Review of a three-helix, one-strand minibinder against a bacterial ribosomal subunit interface protein

The site on this target sets two chemical problems side by side. One is an exposed strand whose backbone is free to pair with a partner strand, so a binder can gain hydrogen bonds there almost regardless of its side chains. The other is the neighboring sheet surface, where greasy side chains sit among basic ones, with a few acids at the margins. A binder has to cover the greasy part without stranding its own polar groups, and set its charges opposite the right partners.

Target, the ribosomal subunit interface protein: MRWQMMFDRVATTGDIKEKFAKKFAGLETYLGRMKDKIGVGFVTLSRGERWGYKVKTMMRLPGKEIVAEGKSETLLSAMDETYNKVSREIRQYLERIREKRKR
Starting binder, a minibinder of 93 residues: MSKLKKLAEDGIKELDSDESKTKVLIKENTDETRPGQIFLTYYLNYKYTEATTGLSKKGIANDAIKATAKVWDISESSVRRSVKKIKKELGLQ

Predicted complex (target, then binder):
């Protein structure tokens, strides 16, 4: 998969960038036994409209588009919220694919 | 010596390297670099739609514009403006 992660007018460090890259690239592990890892992912990290930080993710997978976001006082907590939402959506997507293949 | 041209060229080079591996492009975005980042989003969406559909080149471009607008929460017209600007910088018109 290919990922674009955009720190939109938000100061960052190399350590924070590495944590984001490992976390979201690690979502590919859920695609595991599916050797077809065709997909693209986008992560936008920005300040919240009124407070805190927002992390938005969009993934395009065959037959599914996943969009999720998280908001928190810290960038890392917003990342974790968004990651958990995306992880859940990926598991649901894989479950539906396995059910269709059994038929 | 365009900053946007270099940003776009470096981004394409990174994303096209070793297609068998996962690539993660991480960029800080400012008002000056924003058109280049939007273009790279468009480039990724274009490659995805090209690989996953049988659409014409125009159909692929239109789908990629739509998806890019959704990523950034901006209009398709705004995406097209940024893409046109970067294509001009790259000499791809």
């Amino acid at each position: 998969m290919r990922w674009q992660m955009m720190f939109d007018r938000v100061a960052t460090t190399g350590d924070i960038k590495e944590k984001f890259a490992k976390k979201f690239a690690g979502l590919e592990t859920y695609l595991g036994r599916m050797k077809d890892k065709i997909g693209v992912g986008f992560v936008t990290l920005s300040r919240g409209e009124r407070w805190g930080y927002k992390v938005k993710t969009m993934m395009r997978l065959p037959g599914k588009e996943i969009v999720a976001e998280g908001k928190s006082e810290t960038l890392l907590s917003a990342m974790d919220e968004t990651y958990n939402k995306v992880s859940r959506e990926i598991r649901q997507y894989l479950e539906r694919i396995r059910e269709k293949r059994k038929r | 010596m365009s900053k946007l041209k270099k940003l776009a060229e470096d981004g394409i080079k990174e994303l096209d390297s070793d297609e068998s591996k996962t690539k993660v492009l991480i960029k800080e975005n400012t008002d000056e670099t924003r058109p280049g980042q939007i273009f790279l989003t468009y480039y990724l969406n274009y490659k995805y739609t090209e690989a996953t559909t049988g659409l014409s080149k125009k159909g692929i471009a239109n789908d990629a514009i739509k998806a890019t607008a959704k990523v950034w929460d901006i209009s398709e017209s705004s995406v097209r403006r940024s893409v046109k600007k970067i294509k001009k910088e790259l000499g791809l018109q």

No binding has been measured for anything described here; the structures and the outcomes alike are computed.

In the starting model, binder strand K23 to N29 pairs with target strand M1 to R9. Binder helix 2 lays T41, L44, N45 and Y48 across target residues Q4, F42, V40 and R60. Helix 3 brings K70, V71 and W72 to target residues K56, M58, E65, F42 and M6. Charge pairs sit around the edge: binder E28 with target K17, D31 with R9, D63 with R60, and K70 with E65.

The first round made a single change on helix 2, Q37N. Binding of the binder after Q37N is predicted to be better than that of the starting design. Q37 had met target Q4 twice, through its backbone and through its side chain; N37 keeps only the backbone hydrogen bond. The shorter side chain thus gives up a contact, and the contacts do not explain the gain. Q37N was carried forward, making it the current lead.

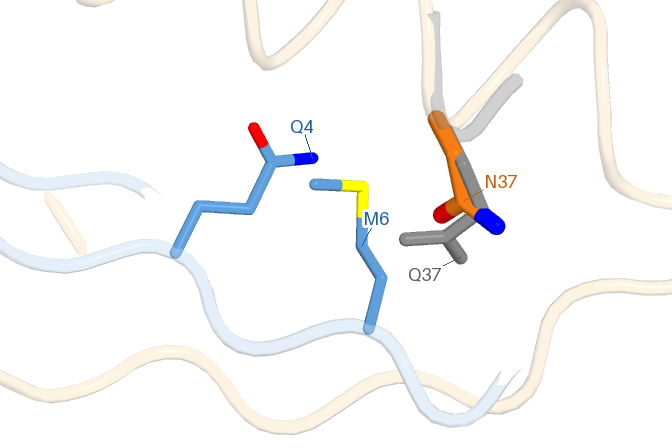
Q37N, with the old side chain in gray, the new one in orange and target residues Q4 and M6 in blue. Throughout, dashed lines are the polar contacts of just the one model drawn; the text counts only contacts that most of the models share.

The next round made K27R, in the middle of the binder's strand. Note re K27R: it is predicted to leave affinity for the target as is. Residue 27 pairs through its backbone with target M5 and F7, and that pairing is the same with either side chain. Arginine also keeps the positive charge, which probably accounts for the lack of effect. The lead stayed as it was.

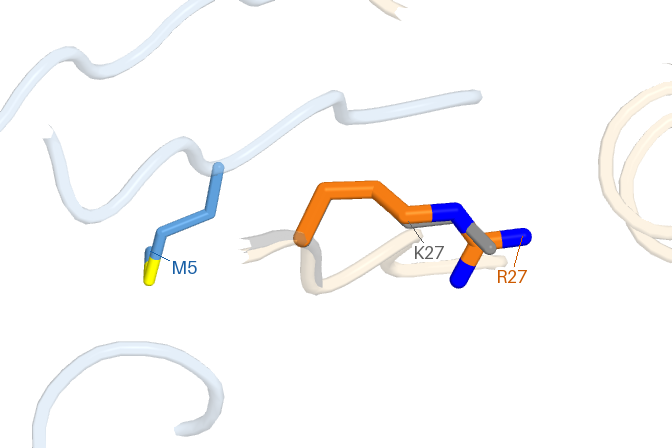
K27R, shown with target residue M5.

At the same position, K27V came next. Introduced into this binder, K27V is a neutral change for binding, by prediction. The backbone pairing with target M5 and F7 held, and the valine gained contact with target M6. Against that, two backbone hydrogen bonds disappeared elsewhere, from binder T41 to Q4 and from binder K70 to K56. The greasy contact and these losses may roughly cancel. The lead was unchanged.

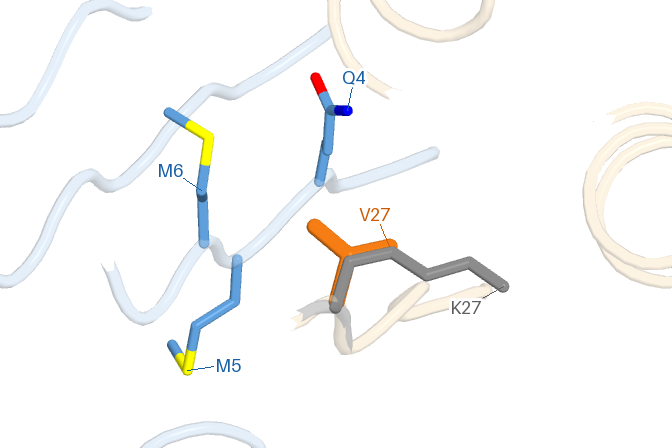
K27V, shown with target residues Q4, M5 and M6.

A triple change followed, K23E/E28Q/L44F, touching the strand twice and helix 2 once. Tagged K23E/E28Q/L44F, the binder is now predicted to bind the target far less readily. K23 had paired with target M1 and W3 and lain against R2; E23 keeps only the pairing with W3. E28 had formed a salt bridge with target K17, whereas Q28 makes side-chain hydrogen bonds to the backbone of F7 and V10. F44 reaches more of the target than L44 did, adding W3 and Q4. Losing the charge pair with K17 is a plausible cost, but the round cannot say which change did the harm. The lead stood.

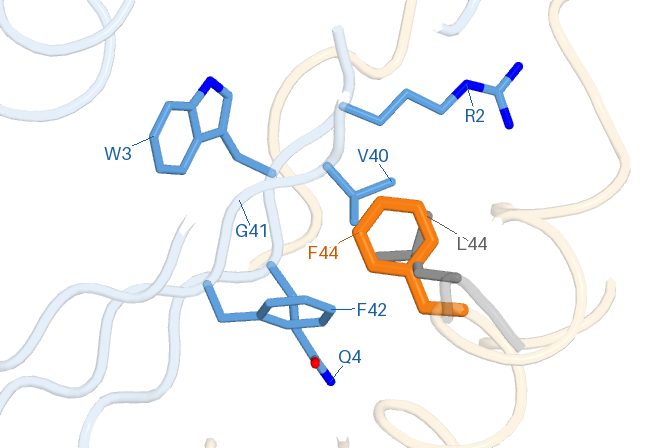
L44F, shown with target residues R2, W3, Q4, V40, G41 and F42.

N29R was made alone, at the end of the binder's strand. Binding of the binder after N29R is predicted to be worse than that of the current lead. N29 pairs with target F7 through its backbone, and its side chain hydrogen-bonds to D8. R29 keeps the pairing and exchanges that hydrogen bond for a salt bridge with D8. This looks favorable on paper, but target R9 is next door and also positive, which may offset the benefit. N29 was kept.

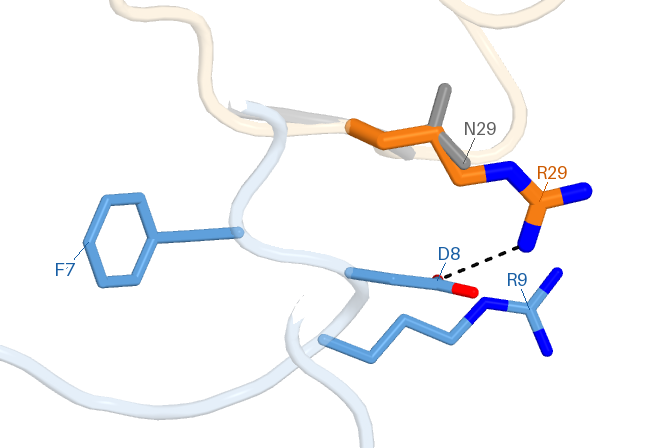
N29R, shown with target residues F7, D8 and R9.

K23E returned in the next round with two other changes, as K23E/K27E/D63E. Note re K23E/K27E/D63E: the set is predicted to weaken affinity for the target by a large margin. E23 kept its backbone pairing with target M1 and W3 but lost the side-chain contact with R2. E27 kept its pairing with M5 and F7, and E63 kept the salt bridge that D63 makes with R60. Elsewhere, binder T49 lost its hydrogen bond to R60 and T41 its backbone bond to Q4. These modest losses do not account for so large a drop, and no single change can be blamed. The lead was retained.

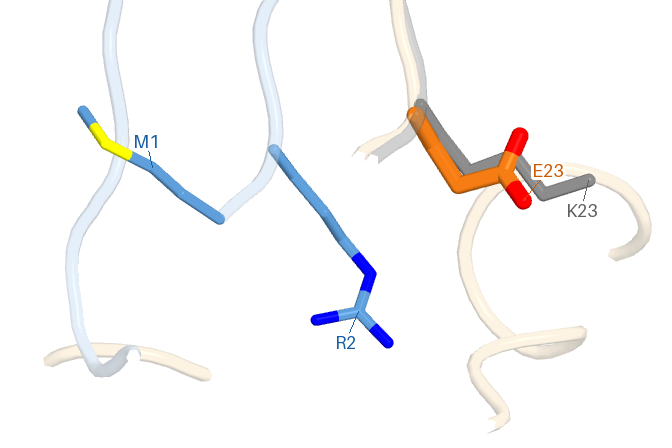
K23E, shown with target residues M1 and R2.

L25Y was a lone change on the strand. Introduced into this binder, L25Y is predicted to be a neutral change for binding. The backbone pairing with target W3 and M5 was untouched, and the larger ring gained contact with R2. Binder K21 and K23 each lost a contact with that same R2, so the tyrosine may merely replace what it displaces. The lead did not change.

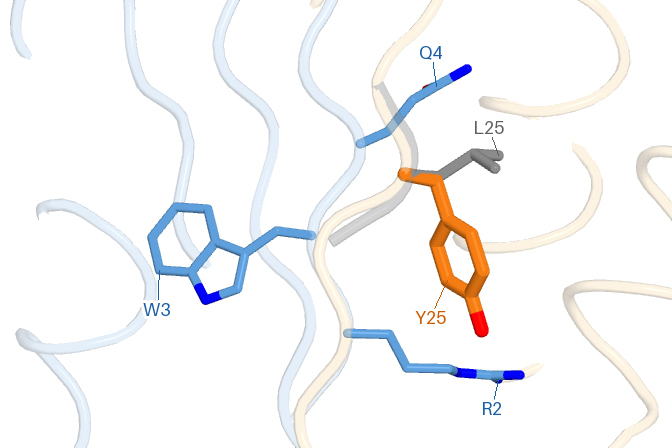
L25Y, shown with target residues R2, W3 and Q4.

Next came L44E/V71F/W72I, one change on helix 2 and two on helix 3. Tagged L44E/V71F/W72I, the binder is predicted to bind the target as before. E44 lost contact with target R2 but still lay against V40 and F42. F71 spread further than V71, which had touched F42 and M58, to reach V43, T44 and T57 as well, with a new backbone hydrogen bond to K56. I72 lost the contact W72 had made with M6. The wider aromatic contact may be paying for losses at the other two positions, though the set cannot show it. None of the three was carried forward.

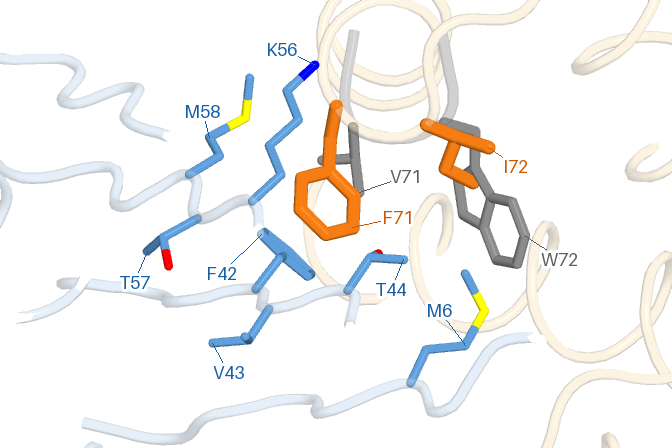
V71F and W72I, shown with target residues M6, F42, V43, T44, K56, T57 and M58.

Another triple followed, L25Y/E28A/K70E. Binding of the binder after L25Y/E28A/K70E is predicted to be worse than that of the current lead. Y25 kept its backbone pairing. A28 could no longer form the salt bridge with target K17 and only grazed F7. K70 had bridged to target E65 and lain against M58; E70 lost both and left two negative charges near each other. Since L25Y alone had looked neutral, the lost charge pairs are the likelier cause, but the two are not separated here. The lead stayed in place.

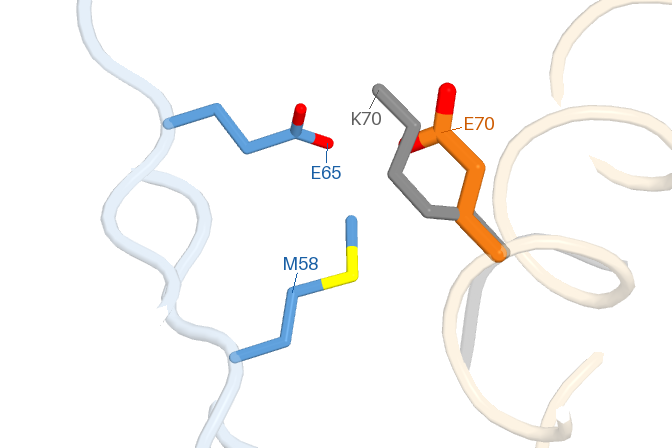
K70E, shown with target residues M58 and E65.

N29H/D63E/W72V combined changes on the strand and helix 3. Note re N29H/D63E/W72V: it is predicted to weaken affinity for the target greatly. H29 gained backbone pairing with target R9 but lost the side-chain hydrogen bond to D8. E63 no longer held the salt bridge with R60, and V72 still touched M6. N37 also lost its backbone bond to Q4. Fewer polar partnerships may explain part of the fall, with the share of each change unknown. The lead was kept.

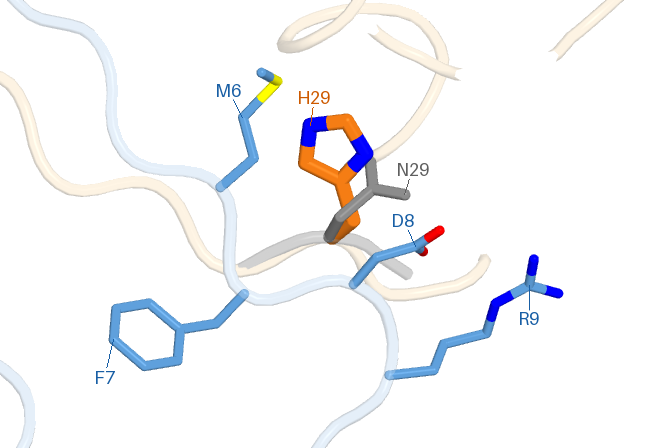
N29H, shown with target residues M6, F7, D8 and R9.

D18Y changed one residue in the loop before the strand. Introduced into this binder, D18Y is predicted to be a setback for binding. D18 came only lightly near target R2, and Y18 did not reach the target at all. Removing a negative charge close to a basic residue may be the cost, although the contact was slight to begin with. D18 remained.

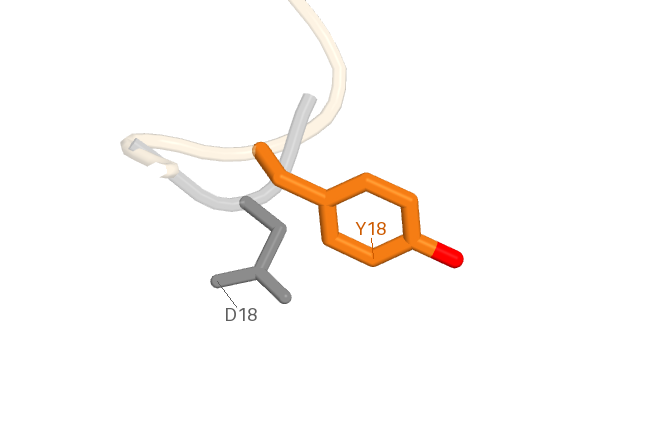
D18Y, with no target residue close enough to be drawn.

The following round was E19L/E28L/L40F, spanning loop, strand and helix 2. Tagged E19L/E28L/L40F, the binder is predicted to bind the target far less readily. L19 lost a light touch on target R2, and L28 lost the salt bridge with K17 for marginal contact with F7 and V10. F40 sat at the fringe of Q4 just as L40 had. An uncharged side chain cannot answer K17, which may be part of the problem, but the three changes were not tested apart. The lead was unaltered.

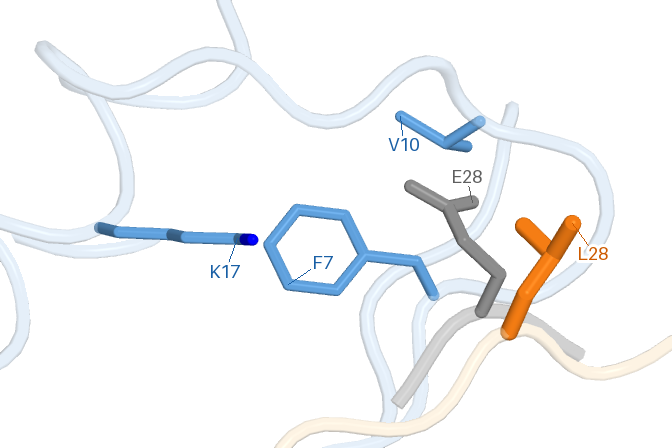
E28L, shown with target residues F7, V10 and K17.

L15F/V71F/L92S put aromatic residues on helices 1 and 3 and a serine near the binder's end. Binding of the binder after L15F/V71F/L92S is predicted to be better than that of the current lead. F15 kept the backbone hydrogen bond to target R2 and added contact with R2, W3 and Q4. F71 covered M6, F42, V43, K56 and M58, and gained a backbone hydrogen bond to K56. Residue 92 touches the target in neither form. Broader greasy contact from the two rings is a reasonable explanation, though their shares are unknown. All three changes joined Q37N in the current lead.

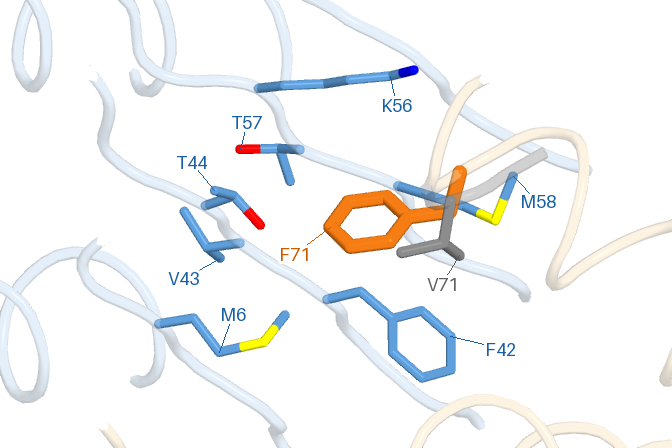
V71F, shown with target residues M6, F42, V43, T44, K56, T57 and M58.

On that new lead, L40Q was made alone. Note re L40Q: it is predicted to weaken affinity for the target. Residue 40 sits at the margin of target Q4 with either side chain, so its own contact barely changed. F15 lost its touch on Q4, while E19 gained a backbone hydrogen bond to R2. These shifts do not clearly explain the result. L40 stayed.

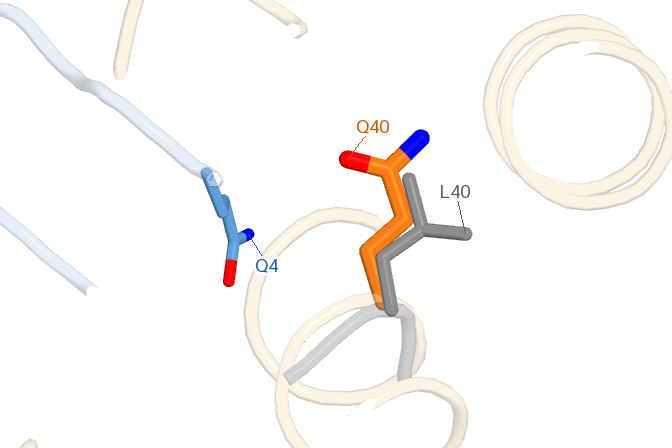
L40Q, shown with target residue Q4.

K27L revisited the middle of the strand. Introduced into this binder, K27L is predicted to be a neutral change for binding. The leucine added contact with target Q4 and M6, and the backbone pairing with M5 and F7 was preserved. As with arginine and valine, the shared backbone pairing probably matters more here than the side chain. K27 stayed in the lead.

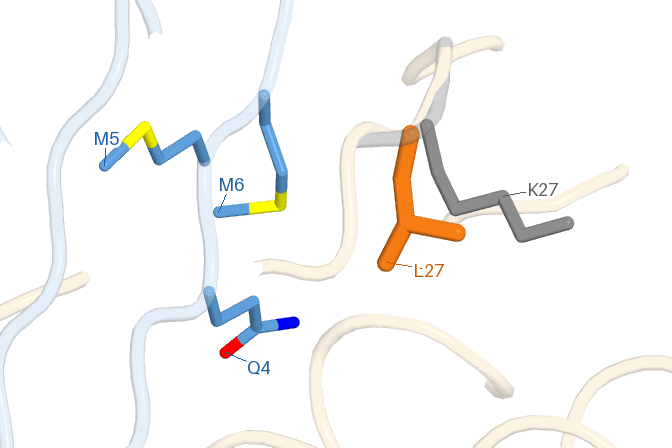
K27L, shown with target residues Q4, M5 and M6.

E19D shortened an acid in the loop. Tagged E19D, the binder is predicted to bind the target as before. D19 gained a backbone hydrogen bond to target R2, while neighboring D18 lost its own to the same residue. The charge is unchanged and one bond replaces another, which fits the flat result. The lead kept E19.

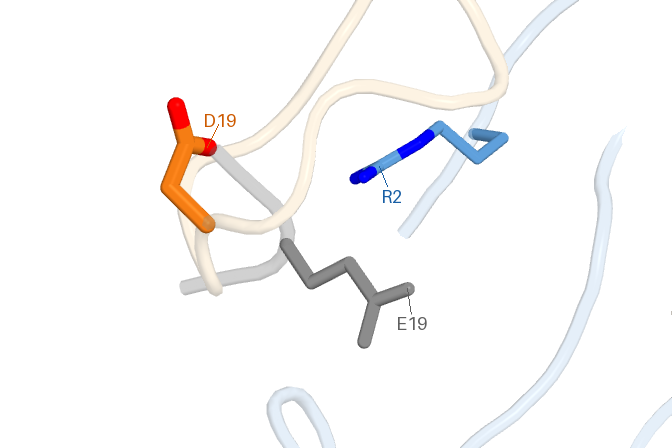
E19D, shown with target residue R2.

F71R then altered one of the lead's newer residues. Binding of the binder after F71R is predicted to be worse than that of the current lead. R71 still lay against target F42 and M58, and its side chain found hydrogen bonds to T44 and to the backbone of V43. It gave up contact with M6, V43 and K56, along with the backbone bond to K56. A charged side chain probably suits this greasy patch less well than an aromatic ring. F71 was retained.

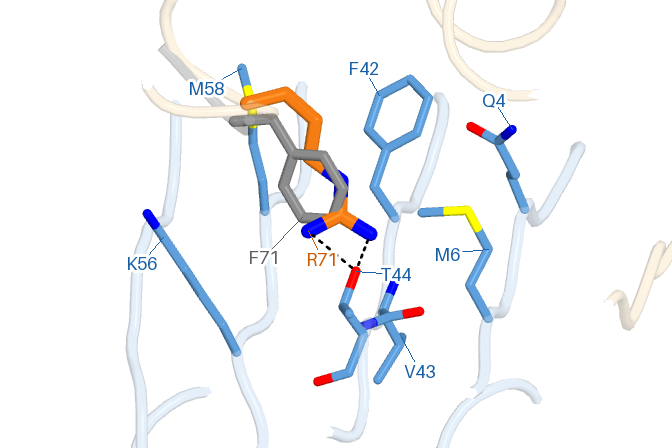
F71R, shown with target residues Q4, M6, F42, V43, T44, K56 and M58.

K70E was next made by itself. Note re K70E: it is predicted to leave affinity for the target as is. E70 kept the backbone hydrogen bond to target K56 and the contact with M58, but exchanged the salt bridge with E65 for a meeting of like charges. That should cost something on charge grounds, and the contacts do not show what makes up for it. K70 stayed.

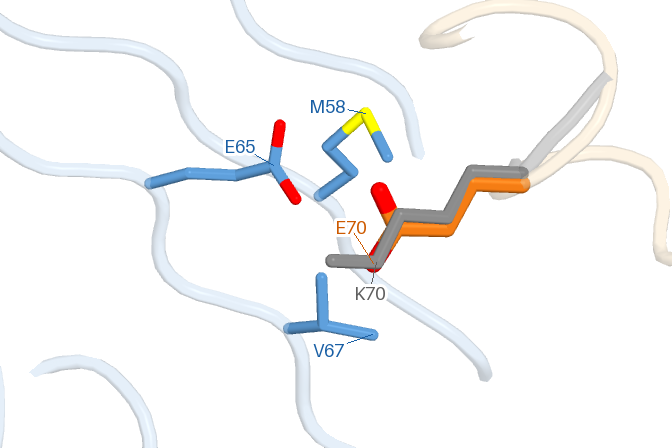
K70E, shown with target residues M58, E65 and V67.

E9S/F15L/E19P changed helix 1 twice and the loop once. Introduced into this binder, E9S/F15L/E19P is predicted to be a neutral change for binding. Residue 9 does not meet the target in either form. L15 kept the backbone hydrogen bond to target R2 but lost the ring's contact with W3 and Q4, and P19 only brushed R2, as E19 had. The lost ring contact may be worth little, or another change in the set may have offset it. The lead stood unchanged.

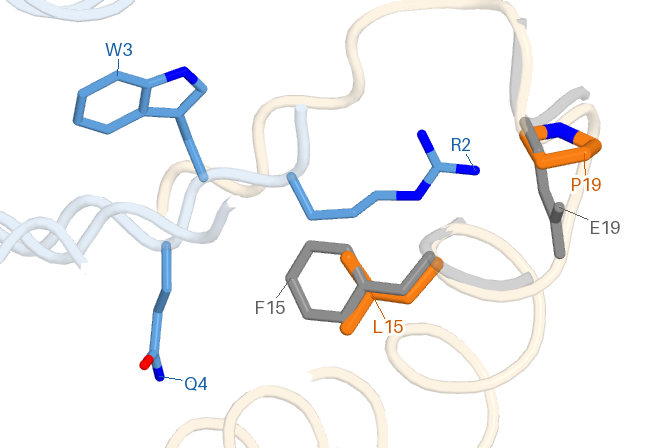
F15L and E19P, shown with target residues R2, W3 and Q4.

The overall best is therefore the starting design with L15F/Q37N/V71F/L92S, predicted to bind far better than the start.

Best design: MSKLKKLAEDGIKEFDSDESKTKVLIKENTDETRPGNIFLTYYLNYKYTEATTGLSKKGIANDAIKATAKFWDISESSVRRSVKKIKKELGSQ

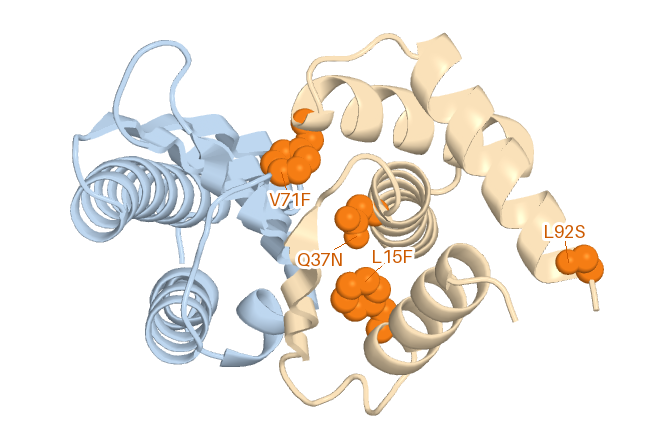
The whole final complex, with the target in pale blue, the binder in pale orange and the side chains that differ from the start as orange spheres.

What the predictions favor for this target is a strand laid along M1 to R9, flanked by helices that cover F42 and M58. On the strand, the backbone seems to do most of the work at binder positions 25 and 27. Tyrosine at 25 and arginine, valine or leucine at 27 all came out level when tried alone, so these are places to adjust other properties of the binder. Position 29 is less forgiving: asparagine, a small polar partner for target D8, is favored over arginine, and histidine appeared only in a set that fared far worse.

On helix 3, position 71 calls for a large aromatic side chain against F42 and M58. Phenylalanine was clearly favored over arginine there, although its advantage over valine was only seen alongside other changes. On helix 2, the predictions favor asparagine over glutamine at 37 and leucine over glutamine at 40, for reasons the contacts leave open. Y48, which reaches V40, R60 and L61, was never varied and is best treated as untested.

Charge needs care at the edges. An acid at 28 faces target K17, and every set that removed it was predicted to do worse, though never with that change alone. The same caution covers lysine at 23, since glutamate there appeared only in two sets with large losses. An aspartate at 18, near target R2, is favored over tyrosine. Position 70 is more lenient than its salt bridge with E65 suggests, since glutamate alone was neutral. At 15, phenylalanine touches more of the target than leucine, but its benefit remains unproven. The main things to avoid are a charged side chain in the greasy patch at 71, a bulky positive one at 29 beside target R9, and giving up the acid opposite K17 without testing that change by itself.